# Antibody Fv designs against a bacterial zinc-binding protein

Target, a bacterial zinc-binding protein: MKKVIVLPCSGIGKPAGEIGRQAAYTLADQLRPEQCVRICLARLMIDEPDSVSLVRDNLVITLDGCPEDCARKNVERIKNKVNHAFHVTDFMNQFPELKPEGILNLGEDGSHLATRLAEHLAAEVDRLTGEGA

Starting Fv, numbered sequentially along each chain: VH: DVQLQESGPSLVKPSQTLSLTCSVTGDSSSIVGWSWIRKFPGNRLEYMGYVDLSGDTYYNPSLKSRISITRDTSKNQYYLDLNSVTTEDTATYYCANRALSYWGQGTLVTVSA VL: DIVLTQSPATLSVTPGNSVSLSCRASQSIRNFLHWYQQKSHESPRLLIKYASQSVSGIPSRFSGSGSGTDFTLSINSVETEDFGMYFCQQAFNYPLTFGGGTKLEIK

Modelled complex:
Amino acid sequence: MKKVIVLPCSGIGKPAGEIGRQAAYTLADQLRPEQCVRICLARLMIDEPDSVSLVRDNLVITLDGCPEDCARKNVERIKNKVNHAFHVTDFMNQFPELKPEGILNLGEDGSHLATRLAEHLAAEVDRLTGEGA
Amino acid sequence: DVQLQESGPSLVKPSQTLSLTCSVTGDSSSIVGWSWIRKFPGNRLEYMGYVDLSGDTYYNPSLKSRISITRDTSKNQYYLDLNSVTTEDTATYYCANRALSYWGQGTLVTVSA
Amino acid sequence: DIVLTQSPATLSVTPGNSVSLSCRASQSIRNFLHWYQQKSHESPRLLIKYASQSVSGIPSRFSGSGSGTDFTLSINSVETEDFGMYFCQQAFNYPLTFGGGTKLEIK
């Protein structure tokens, strides 16, 4: 079974960043606990050996909350291909009726967005690994 | 085709640290984290926590700062330390993968003077 | 913590008959419920994942149903090797929690 690394951007100052982070926790802790490992972008940026090896050796999904694409770019430093790069804001735009209340407390709509994103990511994990049954 | 086996002392005195090792053999290429669970006399199961491949941990708040779960990936070994034990920590201790789909055999640890 | 209440605590059955074991959650856990069997002197064995999904290597006489707060493990035509303890476990929130168990014993 292939492992999937989930790397959210550490952009704490924006709702999209927090939505991506919560989705990564939900995906790894609840939806695909046998396949997914989340890693911290800050550890990857300082070239922590375990983080670099995990990114190098496994399938990687990045979750970027802003157009700087910090998560994607830091994976691309290490290997040629991010297996799937998500922009959280693109996902949020599919649900305009759901409006996050704030950054530290996303509210019901923000938490709902994070849950829906995690479910979408679980389906992508299944597609990337050939698991689904 | 993965095997998990707990090892460590079967008897620990009150106030000491209970230290256990989980050794992983076979094909562990699909395992992303390791959990510890204990079963008390009377069949009550308690989830203790996990460590994952990135080194991140989760600890059950009921154990607060008494618990530490660590790993040595070069040895395929994963460790539980439970500090300041009392007789209420007497239980069978299991290691498992993060999703709890593979379990070790369990090891009975008795805390007694 | 999410409390899982299993009933009955003990269930006596004659081999060949069918049984149902109940697990009730203190709040909705959607389908994030797993069932385990534990026989004497053995470790827990996963039987059913996500309320109703089969697990490779588990006999088809084991099936699960339910969602939200009420869940059922069904065993069609109980065999002598099925006697032992059965636990439900929720994977909705940490800490992961288990039910108190149902003992399946020969009548």

All structures and binding outcomes here are computational predictions; none was measured in an assay.

## Round 1

Heavy-chain serine 54 to alanine changed a CDR-H2 residue that hydrogen-bonded to the backbone of target Arg38 and, through its own backbone, to target Arg43. Predicted affinity was higher, and this became the running best. Ala54 kept only the Arg43 bond, and heavy-chain Asp56 lost its salt bridge to target Arg38. These losses do not explain the gain, though the site may suit a small nonpolar side chain.

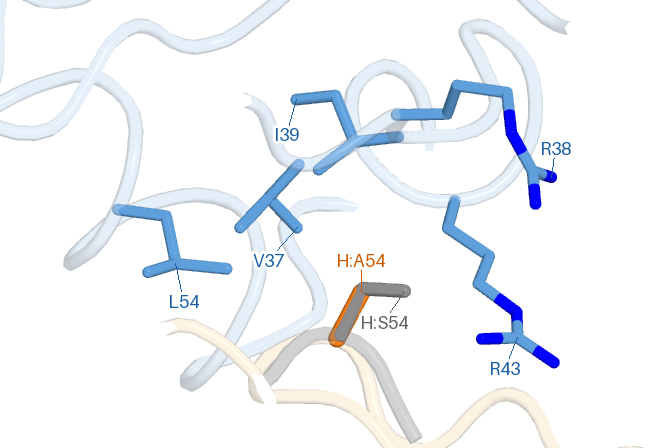
Heavy-chain serine 54 to alanine near target Arg38 and Arg43, with the old side chain gray, the new one orange and target residues blue. In every panel, a dashed line is a polar contact in that particular model; the text goes by what most predictions agree on, which may be fewer bonds.

## Round 2

Heavy-chain arginine 98 to lysine altered a CDR-H3 residue that formed a salt bridge with target Asp29 but lay near the like charge of target Arg38. The mutation was predicted to be helpful and was carried forward. Lys98 retained both relationships and added a hydrogen bond to the backbone of target Ala28. Its compact amine probably fitted this helical site better than the broad guanidinium group.

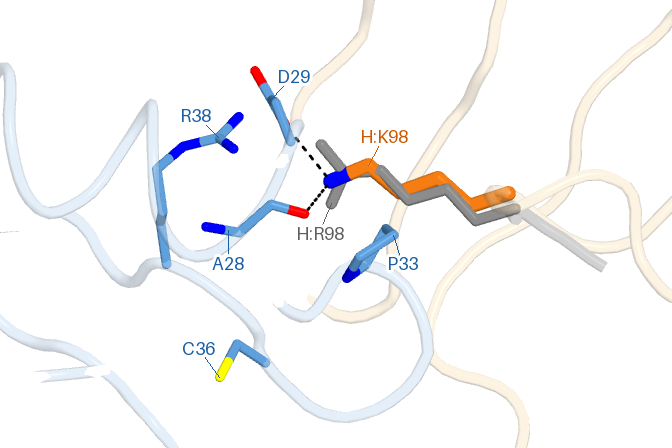
Heavy-chain arginine 98 to lysine, with target Ala28, Asp29 and Arg38.

## Round 3

Heavy-chain serine 29 to glutamine replaced a CDR-H1 residue whose backbone hydrogen-bonded to target Lys3. It was predicted to be harmless, and the running best stood. The bond survived, presumably because it needed no particular side chain, although heavy-chain Ser30 stopped touching target Met1.

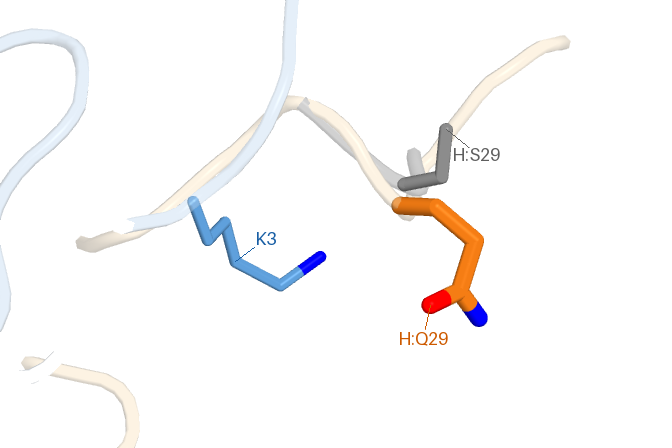
Heavy-chain serine 29 to glutamine beside target Lys3.

## Round 4

Next came heavy-chain serine 30 to arginine, where the serine rested against target Met1. Predicted affinity was essentially unchanged, and the mutation was not kept. Arg30 formed salt bridges with target Glu34 and Glu131, perhaps too exposed to water to repay fixing a long, flexible side chain in place.

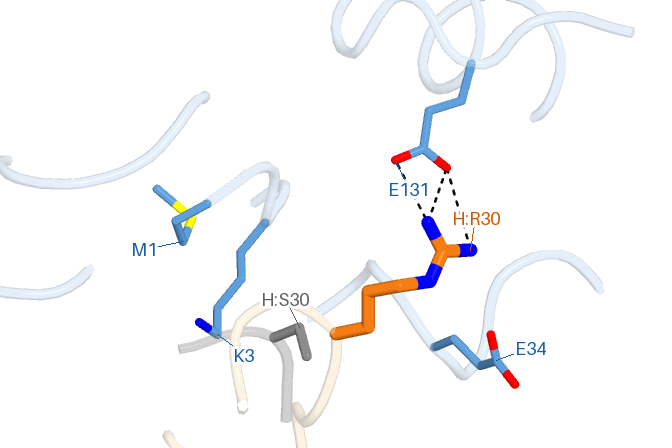
Heavy-chain serine 30 to arginine, with target Met1, Glu34 and Glu131.

## Round 5

Heavy-chain alanine 99 to histidine enlarged a CDR-H3 residue nestled against target Pro33 and Glu34. This was predicted to be very harmful. His99 touched the same loop residues and gained no new partner, suggesting that the ring crowded a space suited to a methyl group.

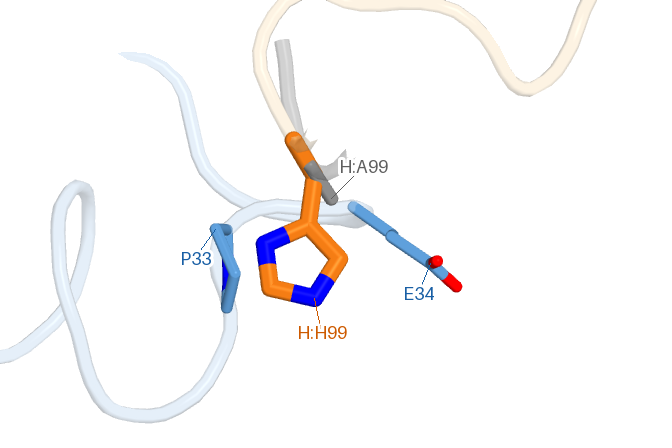
Heavy-chain alanine 99 to histidine against target Pro33 and Glu34.

## Round 6

Light-chain tyrosine 94 to arginine replaced a CDR-L3 ring that lay against target Asp29. Predicted affinity was lower. Arg94 formed a salt bridge with that aspartate, but heavy-chain Lys98 already supplied a countercharge there, so a second may have been worth less than the ring's packing.

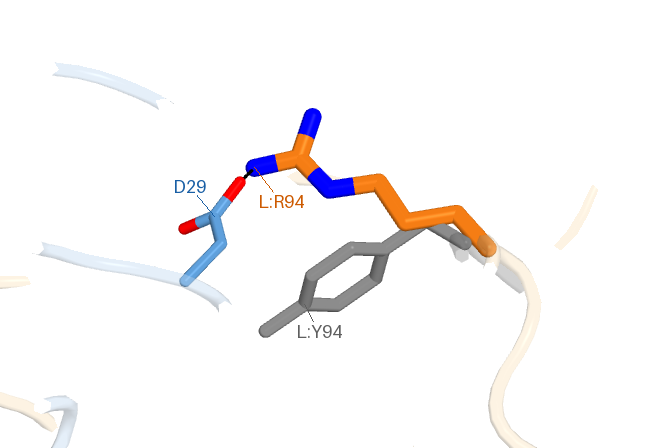
Light-chain tyrosine 94 to arginine beside target Asp29.

## Round 7

Heavy-chain serine 28 to glycine removed a CDR-H1 side chain that only grazed target Lys3. The change was predicted to be harmless but was not adopted. Gly28 made no lasting target contact, and heavy-chain Asp56 lost a salt bridge to target Arg43, suggesting that neither interaction contributed much.

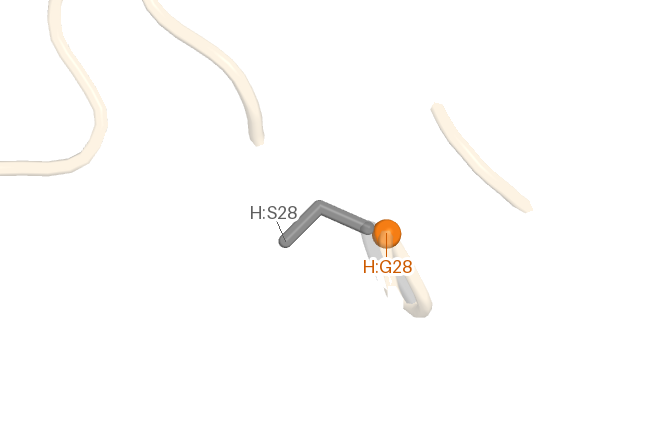
Heavy-chain serine 28 to glycine, with no target residue close enough to draw.

## Round 8

This round combined heavy-chain serine 29 to glutamine, serine 30 to arginine and isoleucine 31 to phenylalanine with light-chain asparagine 93 to serine. Heavy-chain Ser29 had bonded to target Lys3, Ser30 had touched target Met1, and Ile31 had brushed target Lys3. Light-chain Asn93 had grazed target Gln30.

Predicted affinity was higher, and all four entered the running best. Gln29 kept the backbone bond, Arg30 lightly touched target Lys3 and Glu34, Phe31 grazed target Lys3, and Ser93 had no stable contact. Heavy-chain Asn97 gained a hydrogen bond to target Glu34, which may have contributed. The first two mutations had been neutral separately and the others were never isolated, so none could take the credit.

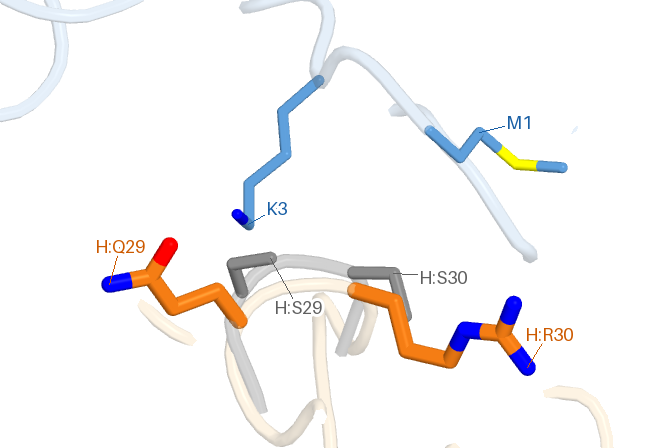
Heavy-chain serine 30 to arginine and serine 29 to glutamine, with target Met1 and Lys3.

## Round 9

Heavy-chain leucine 53 to phenylalanine accompanied light-chain phenylalanine 32 to tyrosine, alanine 91 to leucine and phenylalanine 92 to tyrosine. Leu53 had packed against target Lys3, Val37 and Leu54. In the light chain, Phe32 had covered target Gln30 and Leu31, Ala91 had skimmed target Asp29 and Gln30, and the Phe92 backbone had bonded to target Gln30.

Together they were predicted to be very harmful. Phe53 lost target Val37, Tyr32 lost target Gln30, and heavy-chain Arg71 lost its salt bridge to target Asp50. Tyr92 kept its bond, Leu91 met target Gln30, and heavy-chain Tyr50 and Lys98 gained contacts with target Asp29. The added bulk may have disturbed the fit, but no single cause was isolated.

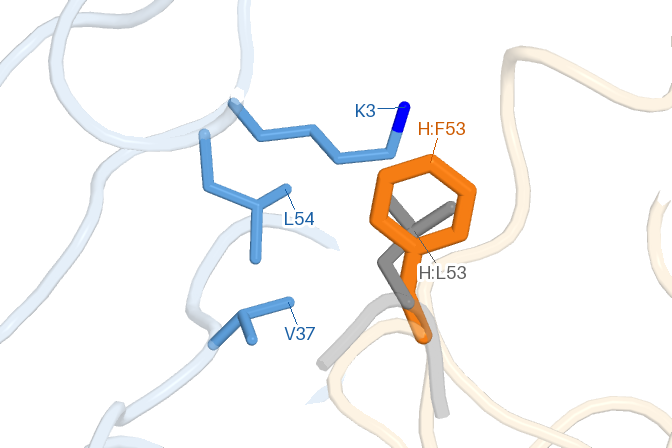
Heavy-chain leucine 53 to phenylalanine, with target Lys3, Val37 and Leu54.

## Round 10

Heavy-chain arginine 30 to serine and alanine 54 to serine were joined by light-chain arginine 30 to serine and glutamine 53 to threonine. Heavy-chain Arg30 had brushed target Lys3 and Glu34, and Ala54 had bonded to target Arg43. Light-chain Arg30 had paired with target Glu119, while Gln53 had no steady partner.

Predicted affinity was much lower. Heavy-chain Ser30 returned to target Met1 and Ser54 kept the backbone bond, but neither new light-chain residue engaged the target. Losing the Glu119 salt bridge and the heavy-chain Asn97 bond to target Glu34, while undoing round 1, could all have contributed.

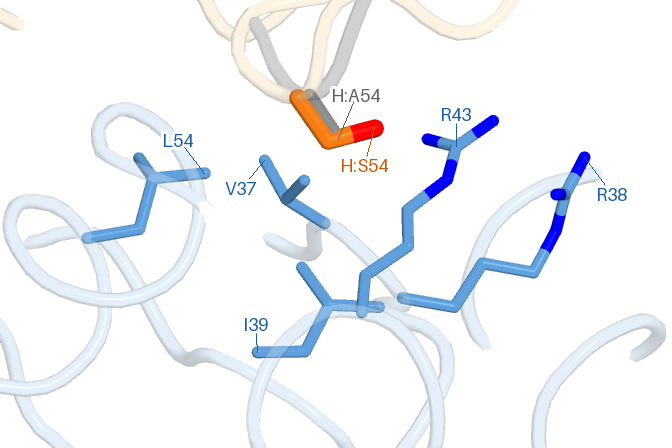
Heavy-chain alanine 54 to serine, with target Val37, Arg38 and Arg43.

## Round 11

Heavy-chain alanine 99 to leucine changed the methyl group facing target Pro33 and Glu34. The prediction was for much lower affinity. Leu99 reached the same residues, while heavy-chain Asn97 lost its bond to target Glu34. As with histidine, size was the likely problem.

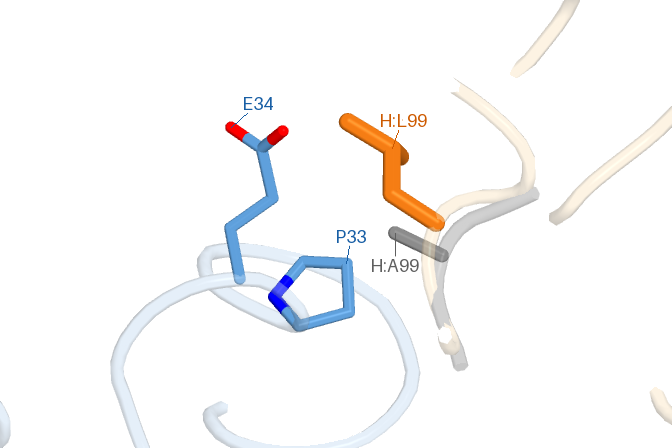
Heavy-chain alanine 99 to leucine against target Pro33 and Glu34.

## Round 12

Heavy-chain alanine 54 to threonine altered the residue whose backbone bonded to target Arg43. It was predicted to be harmful. Thr54 kept that bond, added a side-chain bond to Arg43 and touched target Val37 and Leu54. Heavy-chain Asp52 gained packing against target Val37 as heavy-chain Val32 lost it, so the branched side chain may have displaced better packing.

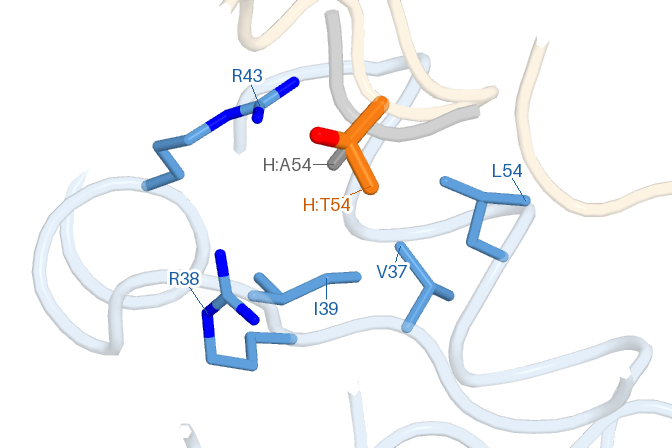
Heavy-chain alanine 54 to threonine, with target Val37, Arg43 and Leu54.

## Round 13

Heavy-chain aspartate 52 to phenylalanine, leucine 53 to alanine and serine 101 to threonine came with light-chain tyrosine 50 to isoleucine. Asp52 had grazed target Val37, Leu53 had packed against target Lys3, Val37 and Leu54, and Ser101 had bonded to target Glu34. Light-chain Tyr50 had hydrogen-bonded to the backbone of target Gln30 and Leu31.

The set was predicted to be very harmful. No reliable binding arrangement emerged, so new contacts could not be assigned. Removing both leucine packing and the tyrosine hydroxyl was one plausible cause.

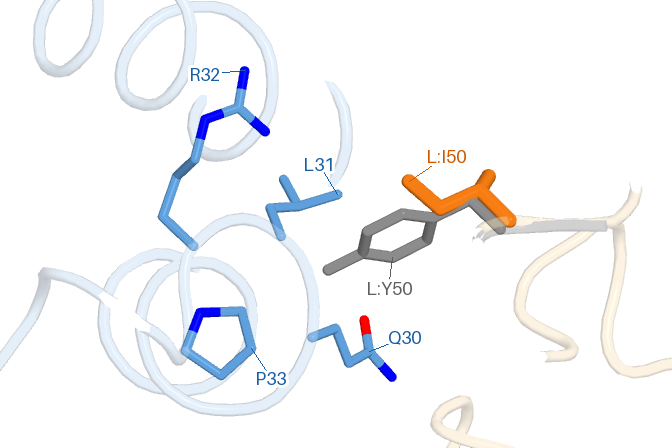
Light-chain tyrosine 50 to isoleucine, overlaid on the earlier pose near target Gln30 and Leu31.

## Round 14

Heavy-chain alanine 54 to tyrosine revisited the backbone contact with target Arg43. Predicted affinity was far lower. Tyr54 touched target Ile39 and Leu54 and hydrogen-bonded to target Arg43, Ser51 and the Cys40 backbone. However, the pose shifted, and heavy-chain Tyr50 and Asn97 lost their bonds to target Arg38 and Glu34, respectively. Accommodating the ring apparently cost more than it gained.

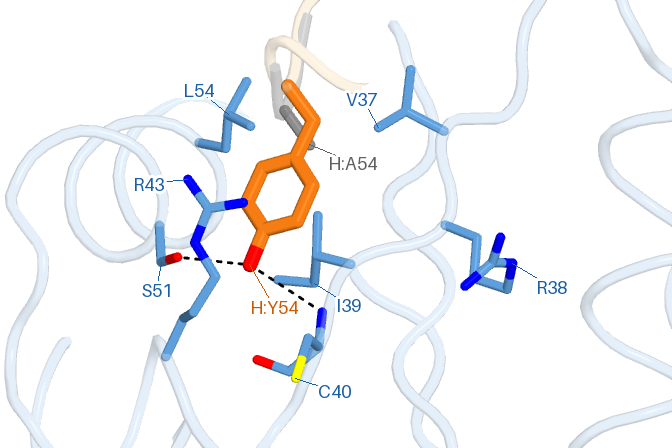
Heavy-chain alanine 54 to tyrosine, with target Ile39, Cys40, Arg43 and Ser51.

## Round 15

Heavy-chain alanine 99 to glutamate introduced a charge where alanine met target Pro33 and Glu34. This was predicted to be very harmful, and the model could not place the antibody with confidence. Crowding probably applied again, perhaps compounded by repulsion from target Glu34.

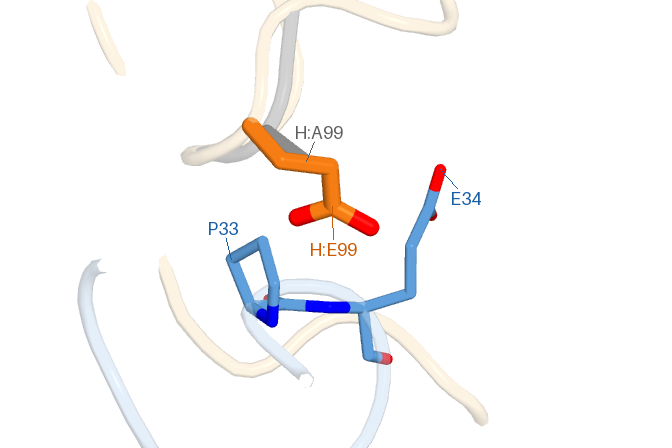
Heavy-chain alanine 99 to glutamate, overlaid on the earlier pose beside target Pro33 and Glu34.

## Round 16

Heavy-chain alanine 54 to leucine placed a larger nonpolar group at the residue bonded to target Arg43. Predicted affinity was much lower. The leucine touched target Ile39, Arg43, Asp50, Ser51 and Leu54, but the backbone bond disappeared. Heavy-chain Val32 lost target Glu34 and heavy-chain Leu53 lost target Val37, again suggesting that bulk here disrupted neighboring contacts.

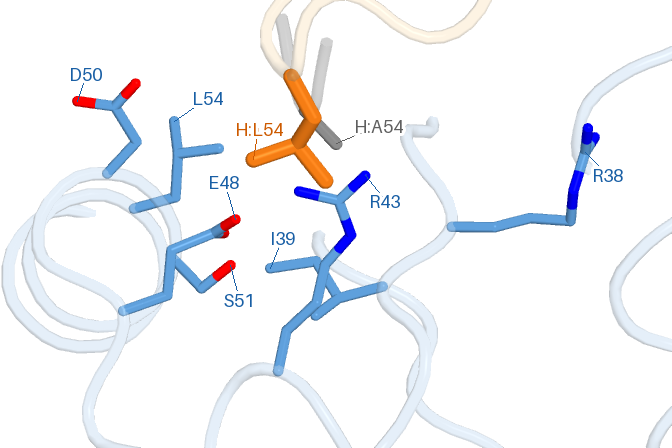
Heavy-chain alanine 54 to leucine, with target Ile39, Arg43, Asp50 and Leu54.

## Round 17

Heavy-chain tyrosine 50 to isoleucine, alanine 99 to glutamate and serine 101 to threonine were combined with light-chain phenylalanine 32 to leucine. Tyr50 had bonded to target Arg38, Ala99 had faced target Pro33 and Glu34, Ser101 had bonded to target Glu34, and Phe32 had covered target Gln30 and Leu31.

The combination was predicted to be very harmful and gave no dependable pose. Glu99 alone had done the same, so little could be learned about the other mutations.

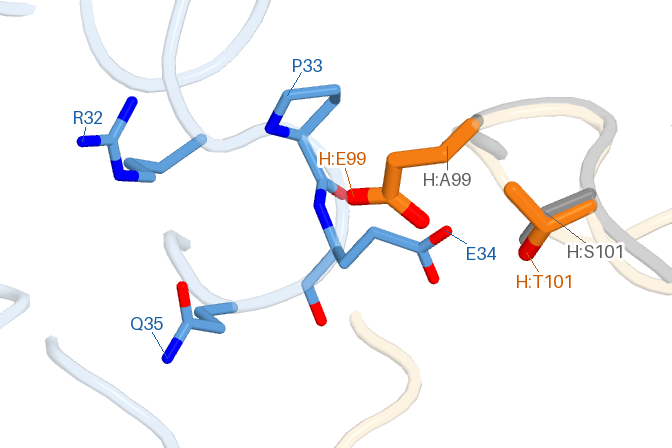
Heavy-chain alanine 99 to glutamate and serine 101 to threonine, overlaid on the earlier pose near target Pro33 and Glu34.

## The best design and what the target favors

The round 8 design was best overall, with a confidently modelled interface and much higher predicted affinity than the start. It carried heavy-chain Gln29, Arg30, Phe31, Ala54 and Lys98, plus light-chain Ser93.

Final sequence: VH: DVQLQESGPSLVKPSQTLSLTCSVTGDSQRFVGWSWIRKFPGNRLEYMGYVDLAGDTYYNPSLKSRISITRDTSKNQYYLDLNSVTTEDTATYYCANKALSYWGQGTLVTVSA VL: DIVLTQSPATLSVTPGNSVSLSCRASQSIRNFLHWYQQKSHESPRLLIKYASQSVSGIPSRFSGSGSGTDFTLSINSVETEDFGMYFCQQAFSYPLTFGGGTKLEIK

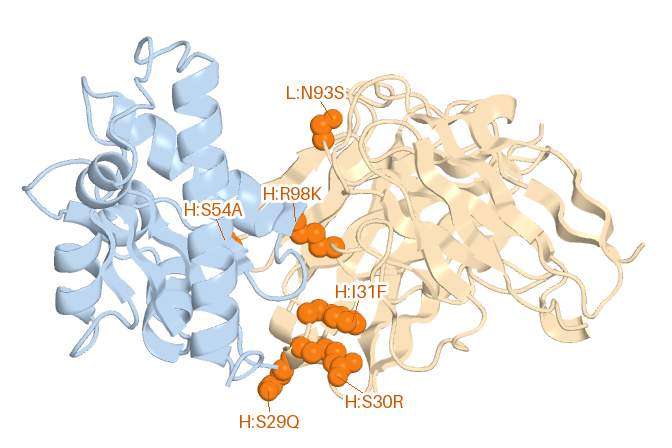
The final complex, with the target pale blue, the binder pale orange and side chains that differ from the start as orange spheres.

The predictions favored alanine at heavy-chain 54, beside target Arg43, and at heavy-chain 99, against target Pro33 and Glu34. They preferred lysine to arginine at heavy-chain 98, and tyrosine to arginine at light-chain 94, both facing target Asp29. Heavy-chain positions 28 to 30 tolerated the single changes tried.

The remaining modelled contacts were never probed by single mutations, but appeared worth preserving. Aliphatic heavy-chain Val32 and Leu53 packed around target Val37, polar heavy-chain Asn97 and Ser101 bonded to target Glu34, and heavy-chain Tyr50 bonded to target Arg38. Aromatic light-chain Phe32, Tyr50 and Phe92 engaged the target helix at Gln30 and Leu31. Salt bridges joined heavy-chain Asp56 to target Arg43, heavy-chain Arg71 to target Asp50, and light-chain Arg30 to target Glu119.

Above all, the predictions argued against larger side chains at heavy-chain 54 and 99, an acidic residue beside target Glu34, and new contacts gained at the expense of the surrounding fit.